# Fitting a nanobody to a LytTR-type domain

How can a binder grip a surface that mixes oily side chains, exposed backbone and charges of both signs? Covering nonpolar groups is generally favorable, but a polar group stripped of water needs a new partner. That is the problem posed by this site on an HTH LytTR-type domain-containing protein from Collinsella. All structures and binding outcomes here come from computation, and none is measured.

Target: MAQKHLTVQSGNALICLPLESIRYLESRRHYLIVHARCGTFRIRGKISEYAERLVCAGFVRTHRCYLVRIASDVKIRTVEVELADGTRIPVGRSYRETLLQVNS

Starting nanobody: QVQLQESGGGLVQAGGSLRLSCAASGNSEAFRNMGWYRQAPGKEREFVAAILINNITVYADSVKGRFTISRDNAKNTVYLQMNSLKPEDTAVYYCASSDLTYWGQGTQVTVSS

Numbering runs sequentially along each chain, without an antibody scheme. Every mutation is in the nanobody, and each mutant is built on and compared with the baseline, the best design so far.

At the start, the binder's framework and CDR2 loop meet the target's Val55, and CDR2 also reaches target Gln101 and Val102. CDR1 touches target Cys56, while CDR3 lies against the target's N-terminal loop and Leu19.

## Ser98Ile + Thr101Asp

Is this mutant an upgrade or a downgrade?

Prediction: a large downgrade. In CDR3, Ser98 has no steady contact and Thr101 rests against target Ala2. Adding branched bulk and a negative charge leaves no reliable model of the complex, so neither mutation can be singled out.

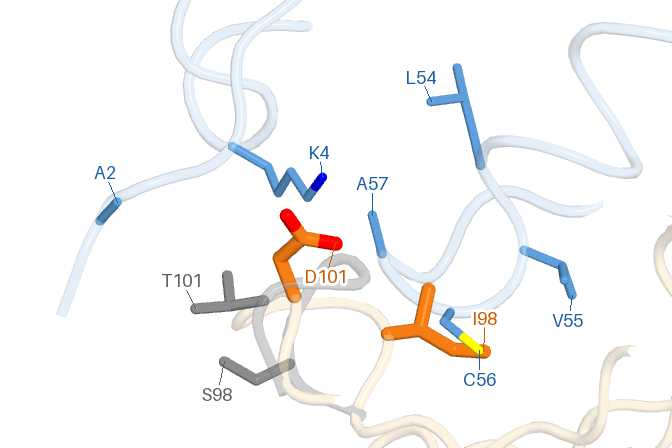
Ser98Ile + Thr101Asp overlaid on the baseline pose near target Ala2, Lys4 and Cys56, with old side chains gray, new ones orange and target residues blue. Dashes in these pictures mark polar contacts in a single prediction; a bond that most other predictions lack is treated as absent in the text.

## Thr57Arg

Should we expect this mutant to bind better or worse?

Prediction: better, and it becomes the baseline. In CDR2, Thr57 hydrogen-bonds to target Gln101, whereas arginine only brushes Gln101 and Thr98. The local contacts do not explain the gain, although binder Asp99 acquires a backbone hydrogen bond to target Gln3 elsewhere.

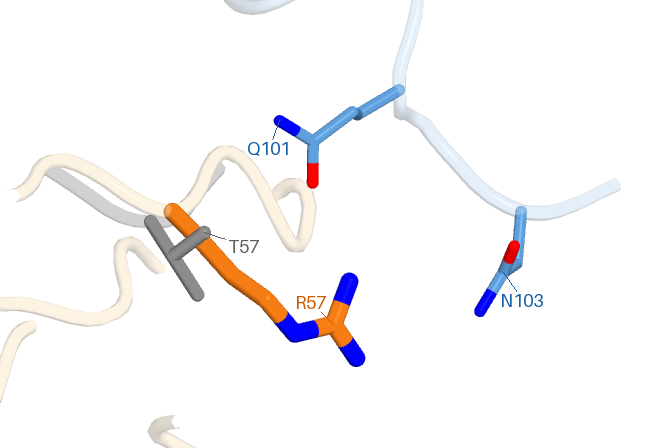
Thr57Arg beside target Gln101 and Asn103.

## Asn55Thr + Ile56Glu

How does this CDR2 pair fare against the baseline?

Prediction: far worse. Asn55 has no steady partner, but Ile56 nestles against target Val60 and Val102. The mutant cannot be placed with confidence. A carboxylate among those valines is a plausible cause, though Thr55 may contribute.

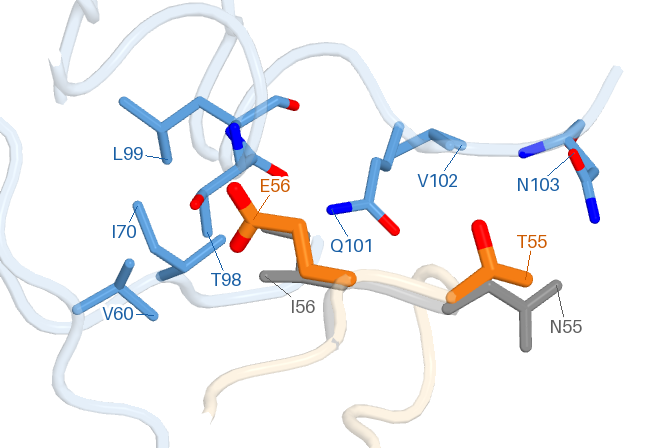
Asn55Thr + Ile56Glu overlaid on the baseline pose near target Val60, Leu99 and Val102.

## Ala50Ile + Asp99Tyr

Do these mutations make an upgrade or a downgrade?

Prediction: an upgrade, and both carry forward. In CDR2, Ile50 keeps alanine's contact with target Val55 and adds Cys56. In CDR3, Tyr99 retains aspartate's backbone hydrogen bonds to target Gln3 and Cys56, and its packing spreads from Ala57 to Gln3, Lys4 and Leu19. It also removes a negative charge that sits near target Glu20 in the starting design.

Binder Ile56 gains target Leu99, while binder Asn33 and Tyr37 loosen their hold on Cys56. Better nonpolar coverage probably outweighs those losses, but the credit belongs to the pair.

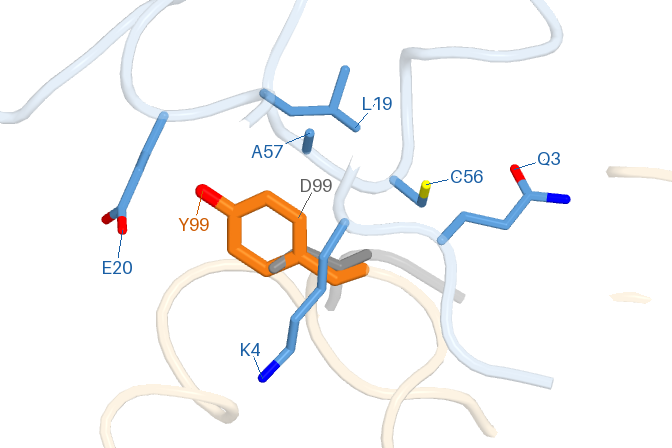
Asp99Tyr among target Gln3, Lys4, Leu19, Glu20 and Ala57.

## Ser98Tyr

Is binding expected to improve or drop?

Prediction: it drops. Ser98 only grazes target Cys56, while tyrosine reaches target Lys4. Some contacts appear elsewhere, but binder Tyr99 loses its backbone hydrogen bond to Cys56. The ring may pull its neighbor out of position.

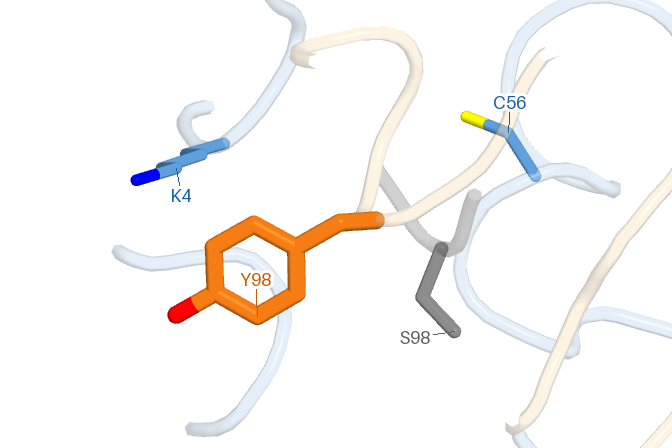
Ser98Tyr with target Lys4 and Cys56.

## Ile50Thr + Tyr99Glu

How does this mutant compare with the baseline?

Prediction: it fares far worse. Thr50 still touches target Val55 and Cys56, and binder Asn33 and Tyr37 regain Cys56. Glu99, however, keeps only target Ala57, losing the backbone hydrogen bonds and the other packing partners. Repulsion from target Glu20 may add to the cost, as may the more polar residue at 50.

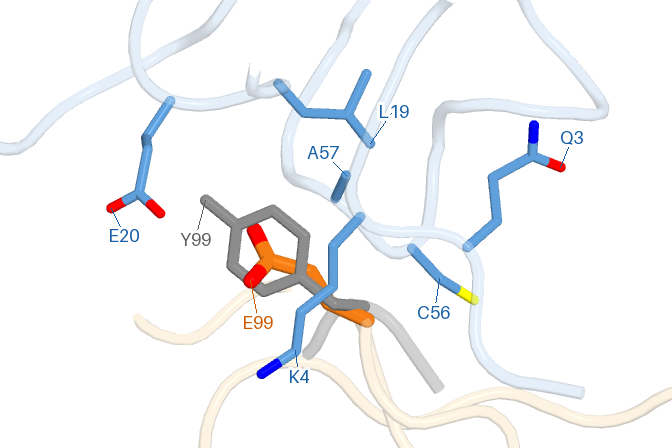
Tyr99Glu near target Lys4, Leu19, Glu20 and Ala57.

## Arg32Ser + Tyr99Met

Upgrade or downgrade?

Prediction: a downgrade. In CDR1, serine gives up Arg32's faint touch on target Ser72. Met99 still meets target Leu19 and Ala57, but loses the packing against Gln3 and Lys4 and the backbone hydrogen bonds. This suggests that a nonpolar chain alone cannot replace tyrosine, although position 32 changes too.

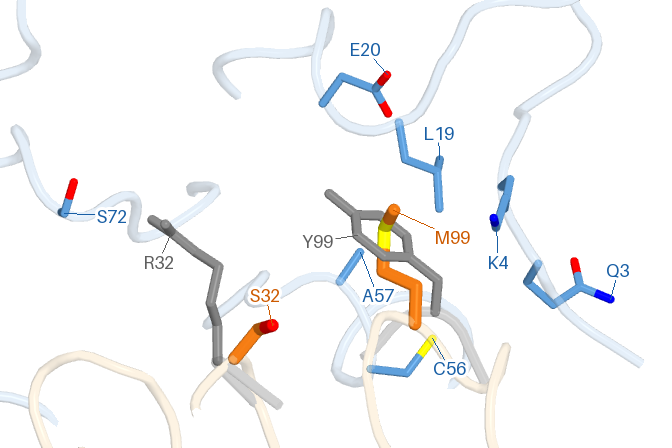
Arg32Ser + Tyr99Met with target Gln3, Lys4, Leu19 and Ser72.

## Ile56Val + Tyr99Phe

Would you expect stronger or weaker binding?

Prediction: much weaker. Ile56 sits against target Ile70, Ile76 and Leu99, which the shorter valine only skims. Phe99 covers target Lys4, Leu19, Glu20 and Ala57 but lacks the backbone hydrogen bonds to Gln3 and Cys56. Both sites change, so the loss cannot be pinned on the missing hydroxyl.

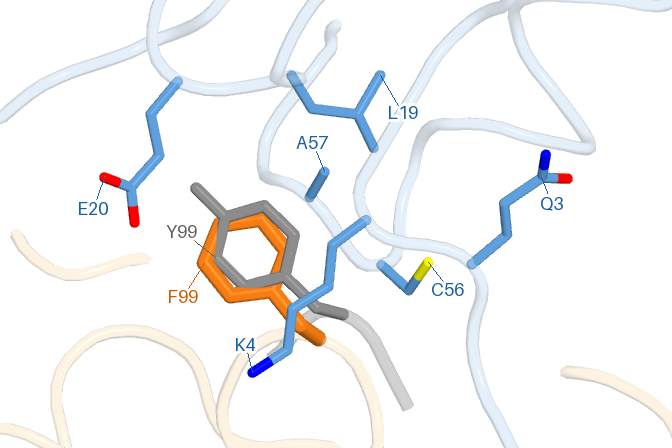
Tyr99Phe among target Gln3, Lys4, Leu19 and Glu20.

## Thr101Met

How does methionine fare at this CDR3 position?

Prediction: about equally, so the baseline stays. Thr101 lightly touches target Ala2 and Lys4, and methionine lies more firmly along Lys4. An added contact need not bring a gain, perhaps because this one is peripheral.

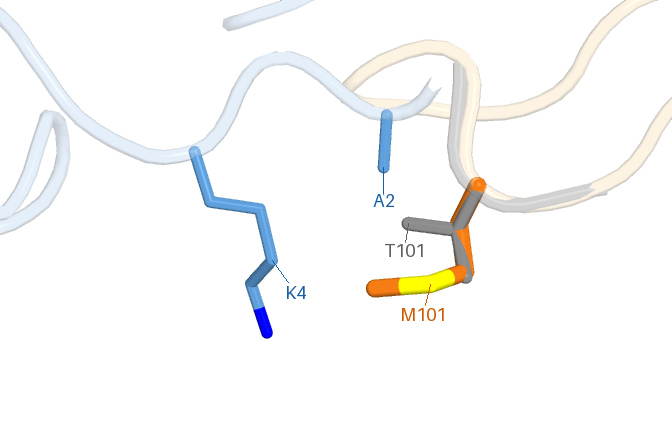
Thr101Met beside target Ala2 and Lys4.

## Val58Glu + Ser98Gly

Is this pair a step up or a step down?

Prediction: a long step down, with no dependable pose. Val58 in CDR2 contacts target Val55 and Val60, unpromising neighbors for a charge. Glycine removes Ser98's slight touch on target Cys56 and may loosen CDR3. Either could be responsible.

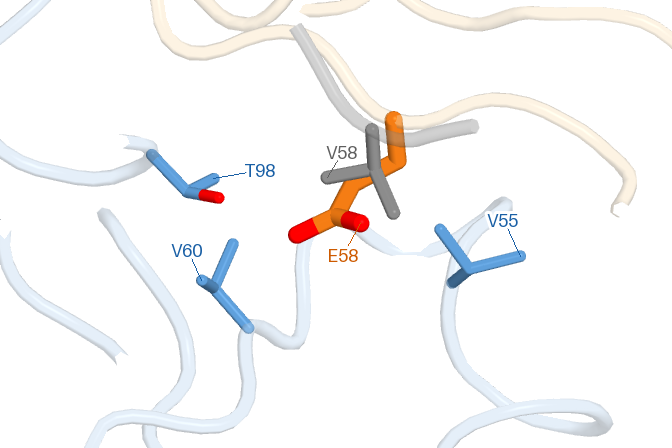
Val58Glu near target Val55, Val60 and Thr98.

## Tyr99Trp + Thr101Arg

Should binding rise or fall with these CDR3 mutations?

Prediction: it falls sharply, and the model settles on no convincing pose. Tryptophan may be too large for Tyr99's place by target Gln3, Lys4 and Leu19. Arginine brings a like charge to where Thr101 brushes Lys4. Their effects cannot be separated.

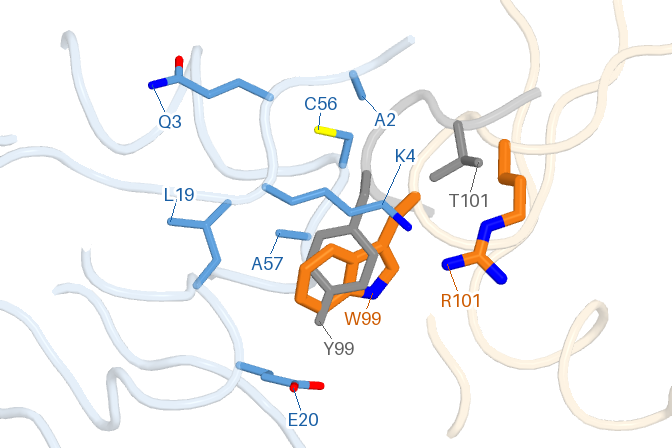
Tyr99Trp + Thr101Arg near target Ala2, Lys4, Leu19 and Glu20.

## Leu52Arg

How does this CDR2 mutant measure up?

Prediction: it fares far worse, with no trustworthy pose. Leu52 lies against target Gly58, whose lack of a side chain allows a close approach. A long, charged arginine probably cannot fit there while staying hydrated.

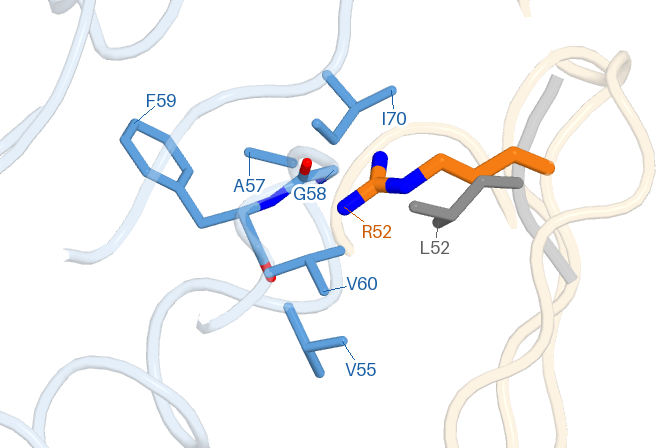
Leu52Arg overlaid on the baseline pose near target Val55, Gly58 and Val60.

## Leu52Phe + Asn54Trp

Do two aromatic rings in CDR2 make an upgrade or a downgrade?

Prediction: a large downgrade. Leu52's contact with target Gly58 and Asn54's light touch on target Ile70 and Ile76 give way to an uncertain pose. The rings suit nonpolar surroundings chemically, so crowding by one or both is a reasonable guess.

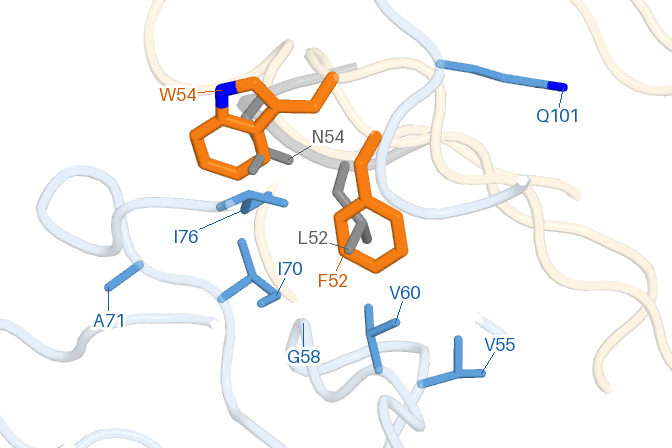
Leu52Phe + Asn54Trp near target Gly58, Ile70 and Ile76.

## Glu29Ile + Asn33His

Is this CDR1 mutant likely to bind better or worse?

Prediction: better, making it the new baseline. Position 29 has no steady contact before or after. Asn33 merely skims target Cys56, Ala57 and Gly58, whereas histidine settles against Ala57 and Gly58 and hydrogen-bonds to the backbone of target Ile70. Binder Ile53 also gains target Ala71 and Ser72, and binder Ile56 gains Val102.

A ring that both packs and hydrogen-bonds suits exposed backbone. Histidine is thus the likelier contributor, though it is not tested alone.

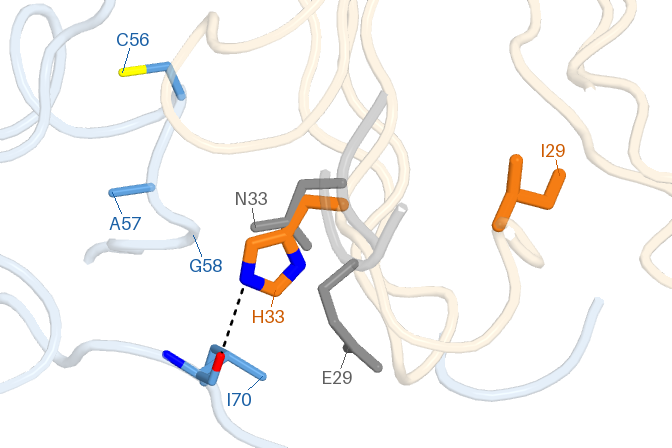
Glu29Ile + Asn33His with target Ala57, Gly58 and Ile70.

## Arg32Asn + Val58Leu

How does this pair fare against the target?

Prediction: better, and both mutations are kept. Neither residue at 32 has a steady partner. Leucine shifts position 58 from target Val55 to Val60, keeping the contact nonpolar. Meanwhile, binder Asn54 gains target Ile70, and binder Arg57 hydrogen-bonds to target Gln101. CDR2 may be better seated, but either mutation could contribute.

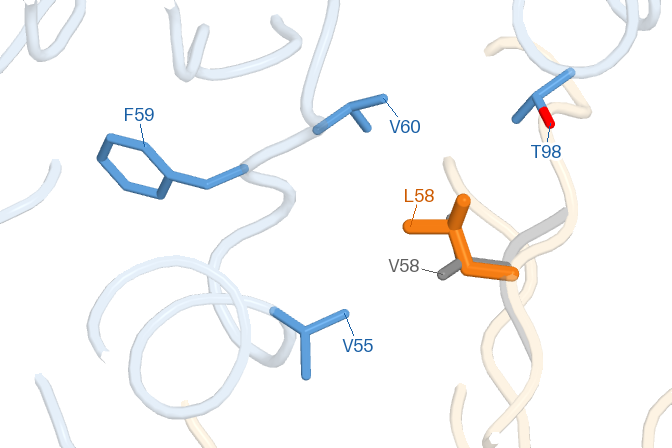
Val58Leu beside target Val55, Phe59 and Val60.

## Arg57Thr

Is restoring the original threonine an upgrade or a downgrade?

Prediction: a downgrade. Arg57 now hydrogen-bonds to target Gln101 through its backbone and side chain, whereas threonine only grazes Thr98 and Gln101. Arginine's reach may help here, and the result agrees with the earlier swap in the opposite direction.

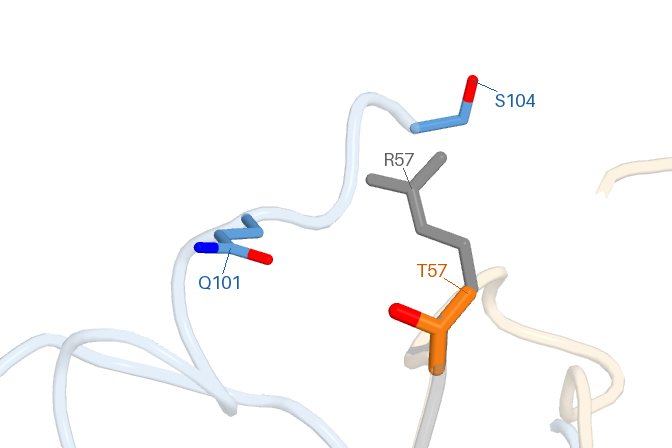
Arg57Thr near target Gln101 and Ser104.

## Asn55Ala + Arg57Leu

Do you expect tighter or looser binding?

Prediction: looser. Ala55 keeps a faint contact with target Gln101 but loses Ser104. Leu57, whose side chain cannot hydrogen-bond, lets go of Gln101 and just brushes target Thr98. Binder Asn54 also loses target Val102. The pattern resembles the threonine mutant, though Ala55 may share the cost.

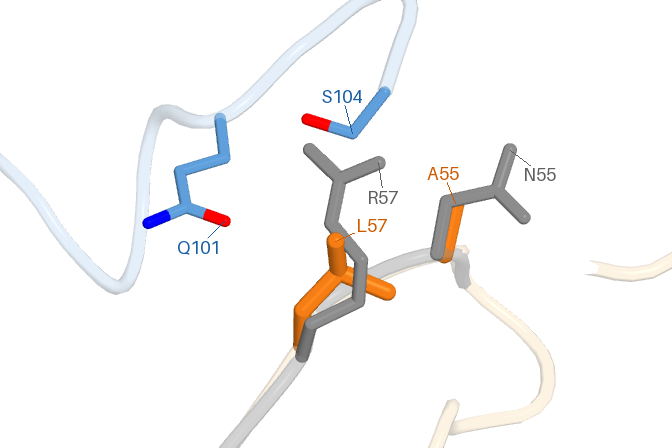
Asn55Ala + Arg57Leu near target Gln101 and Ser104.

## Asn54Phe

How does phenylalanine fare at this CDR2 position?

Prediction: worse. Asn54 contacts target Ile70 and Val102, while the ring meets Ile70, Ser72 and Ile76. Binder Ile53 and Ile56 gain Ile70, but binder His33 loses its hydrogen bond, Leu52 loses Ile70, and Ile50 loses target Cys56. The ring seems to win contacts by displacing useful ones.

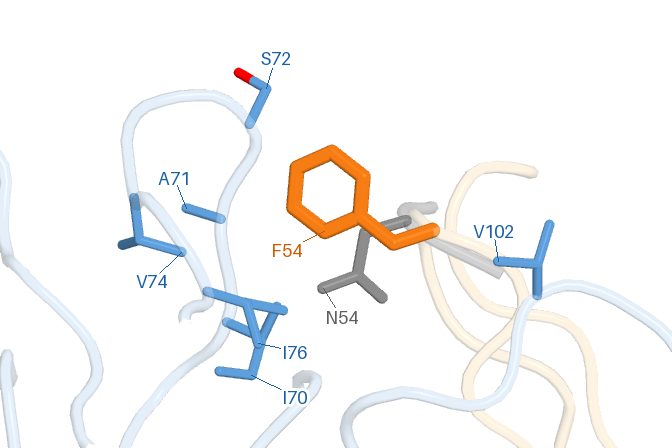
Asn54Phe among target Ile70, Ser72, Ile76 and Val102.

## Ile56Tyr

Is this mutant an upgrade or a downgrade?

Prediction: a large downgrade. Ile56 fits against target Leu99 and Val102. Tyrosine trades Val102 for Ile76 and hydrogen-bonds to Leu99's backbone. Yet binder Leu52 loses target Gly58, and binder Asn54 loses Ile70 and Val102. The new bond apparently cannot repay the disturbed packing.

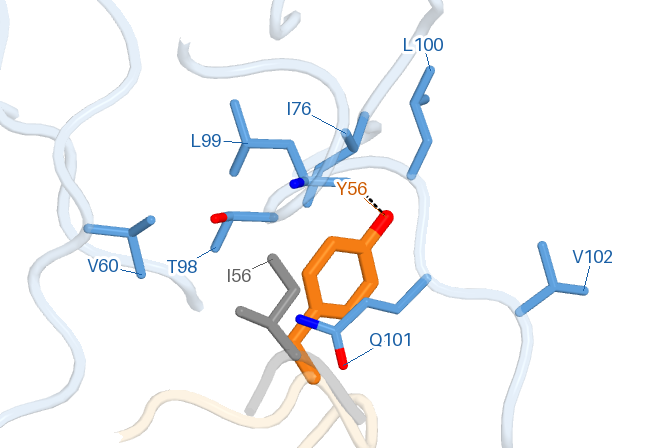
Ile56Tyr among target Ile76, Leu99 and Val102.

## The resulting design

The best design carries Glu29Ile + Arg32Asn + Asn33His + Ala50Ile + Thr57Arg + Val58Leu + Asp99Tyr. It is predicted to bind far better than the starting nanobody, with a confidently modelled interface.

Final nanobody: QVQLQESGGGLVQAGGSLRLSCAASGNSIAFNHMGWYRQAPGKEREFVAIILINNIRLYADSVKGRFTISRDNAKNTVYLQMNSLKPEDTAVYYCASSYLTYWGQGTQVTVSS

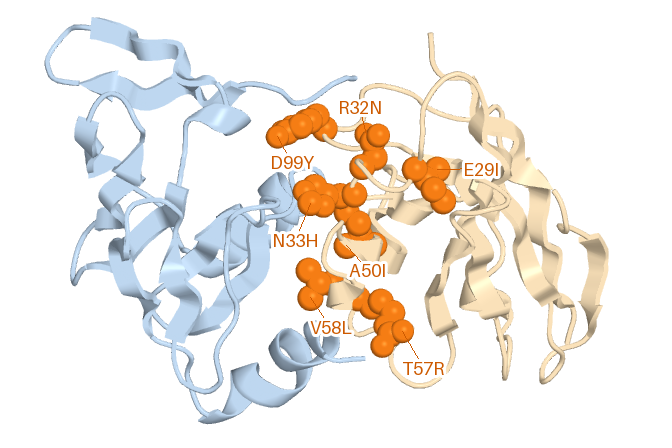
The final complex, with the target pale blue, the binder pale orange and the side chains that differ from the start as orange spheres.

## What this target wants

The predictions favor a closely fitted, aliphatic CDR2. The binder's Ile50 covers target Val55 and Cys56, Leu52 covers Gly58 and Ile70, Ile56 covers Leu99 and Val102, and Leu58 covers Val60. Binder Phe47 and Ile53 extend that surface, and a compact Asn54 is preferred to a ring.

Around this core, the favored side chains pair reach with hydrogen bonding. The binder's His33 meets the backbone of target Ile70, and Arg57 engages target Gln101. Binder Tyr99 spans target Lys4, Leu19 and Ala57 while its backbone bonds to Gln3 and Cys56. Of these three, only Arg57 is supported by single mutations.

The predictions disfavor charge at binder positions 52, 56, 58 and 99, and aromatic bulk at 52, 54, 56 and 98, although several of those lessons rest on paired mutations. Above all, they favor new contacts that leave the neighboring packing and backbone hydrogen bonds intact.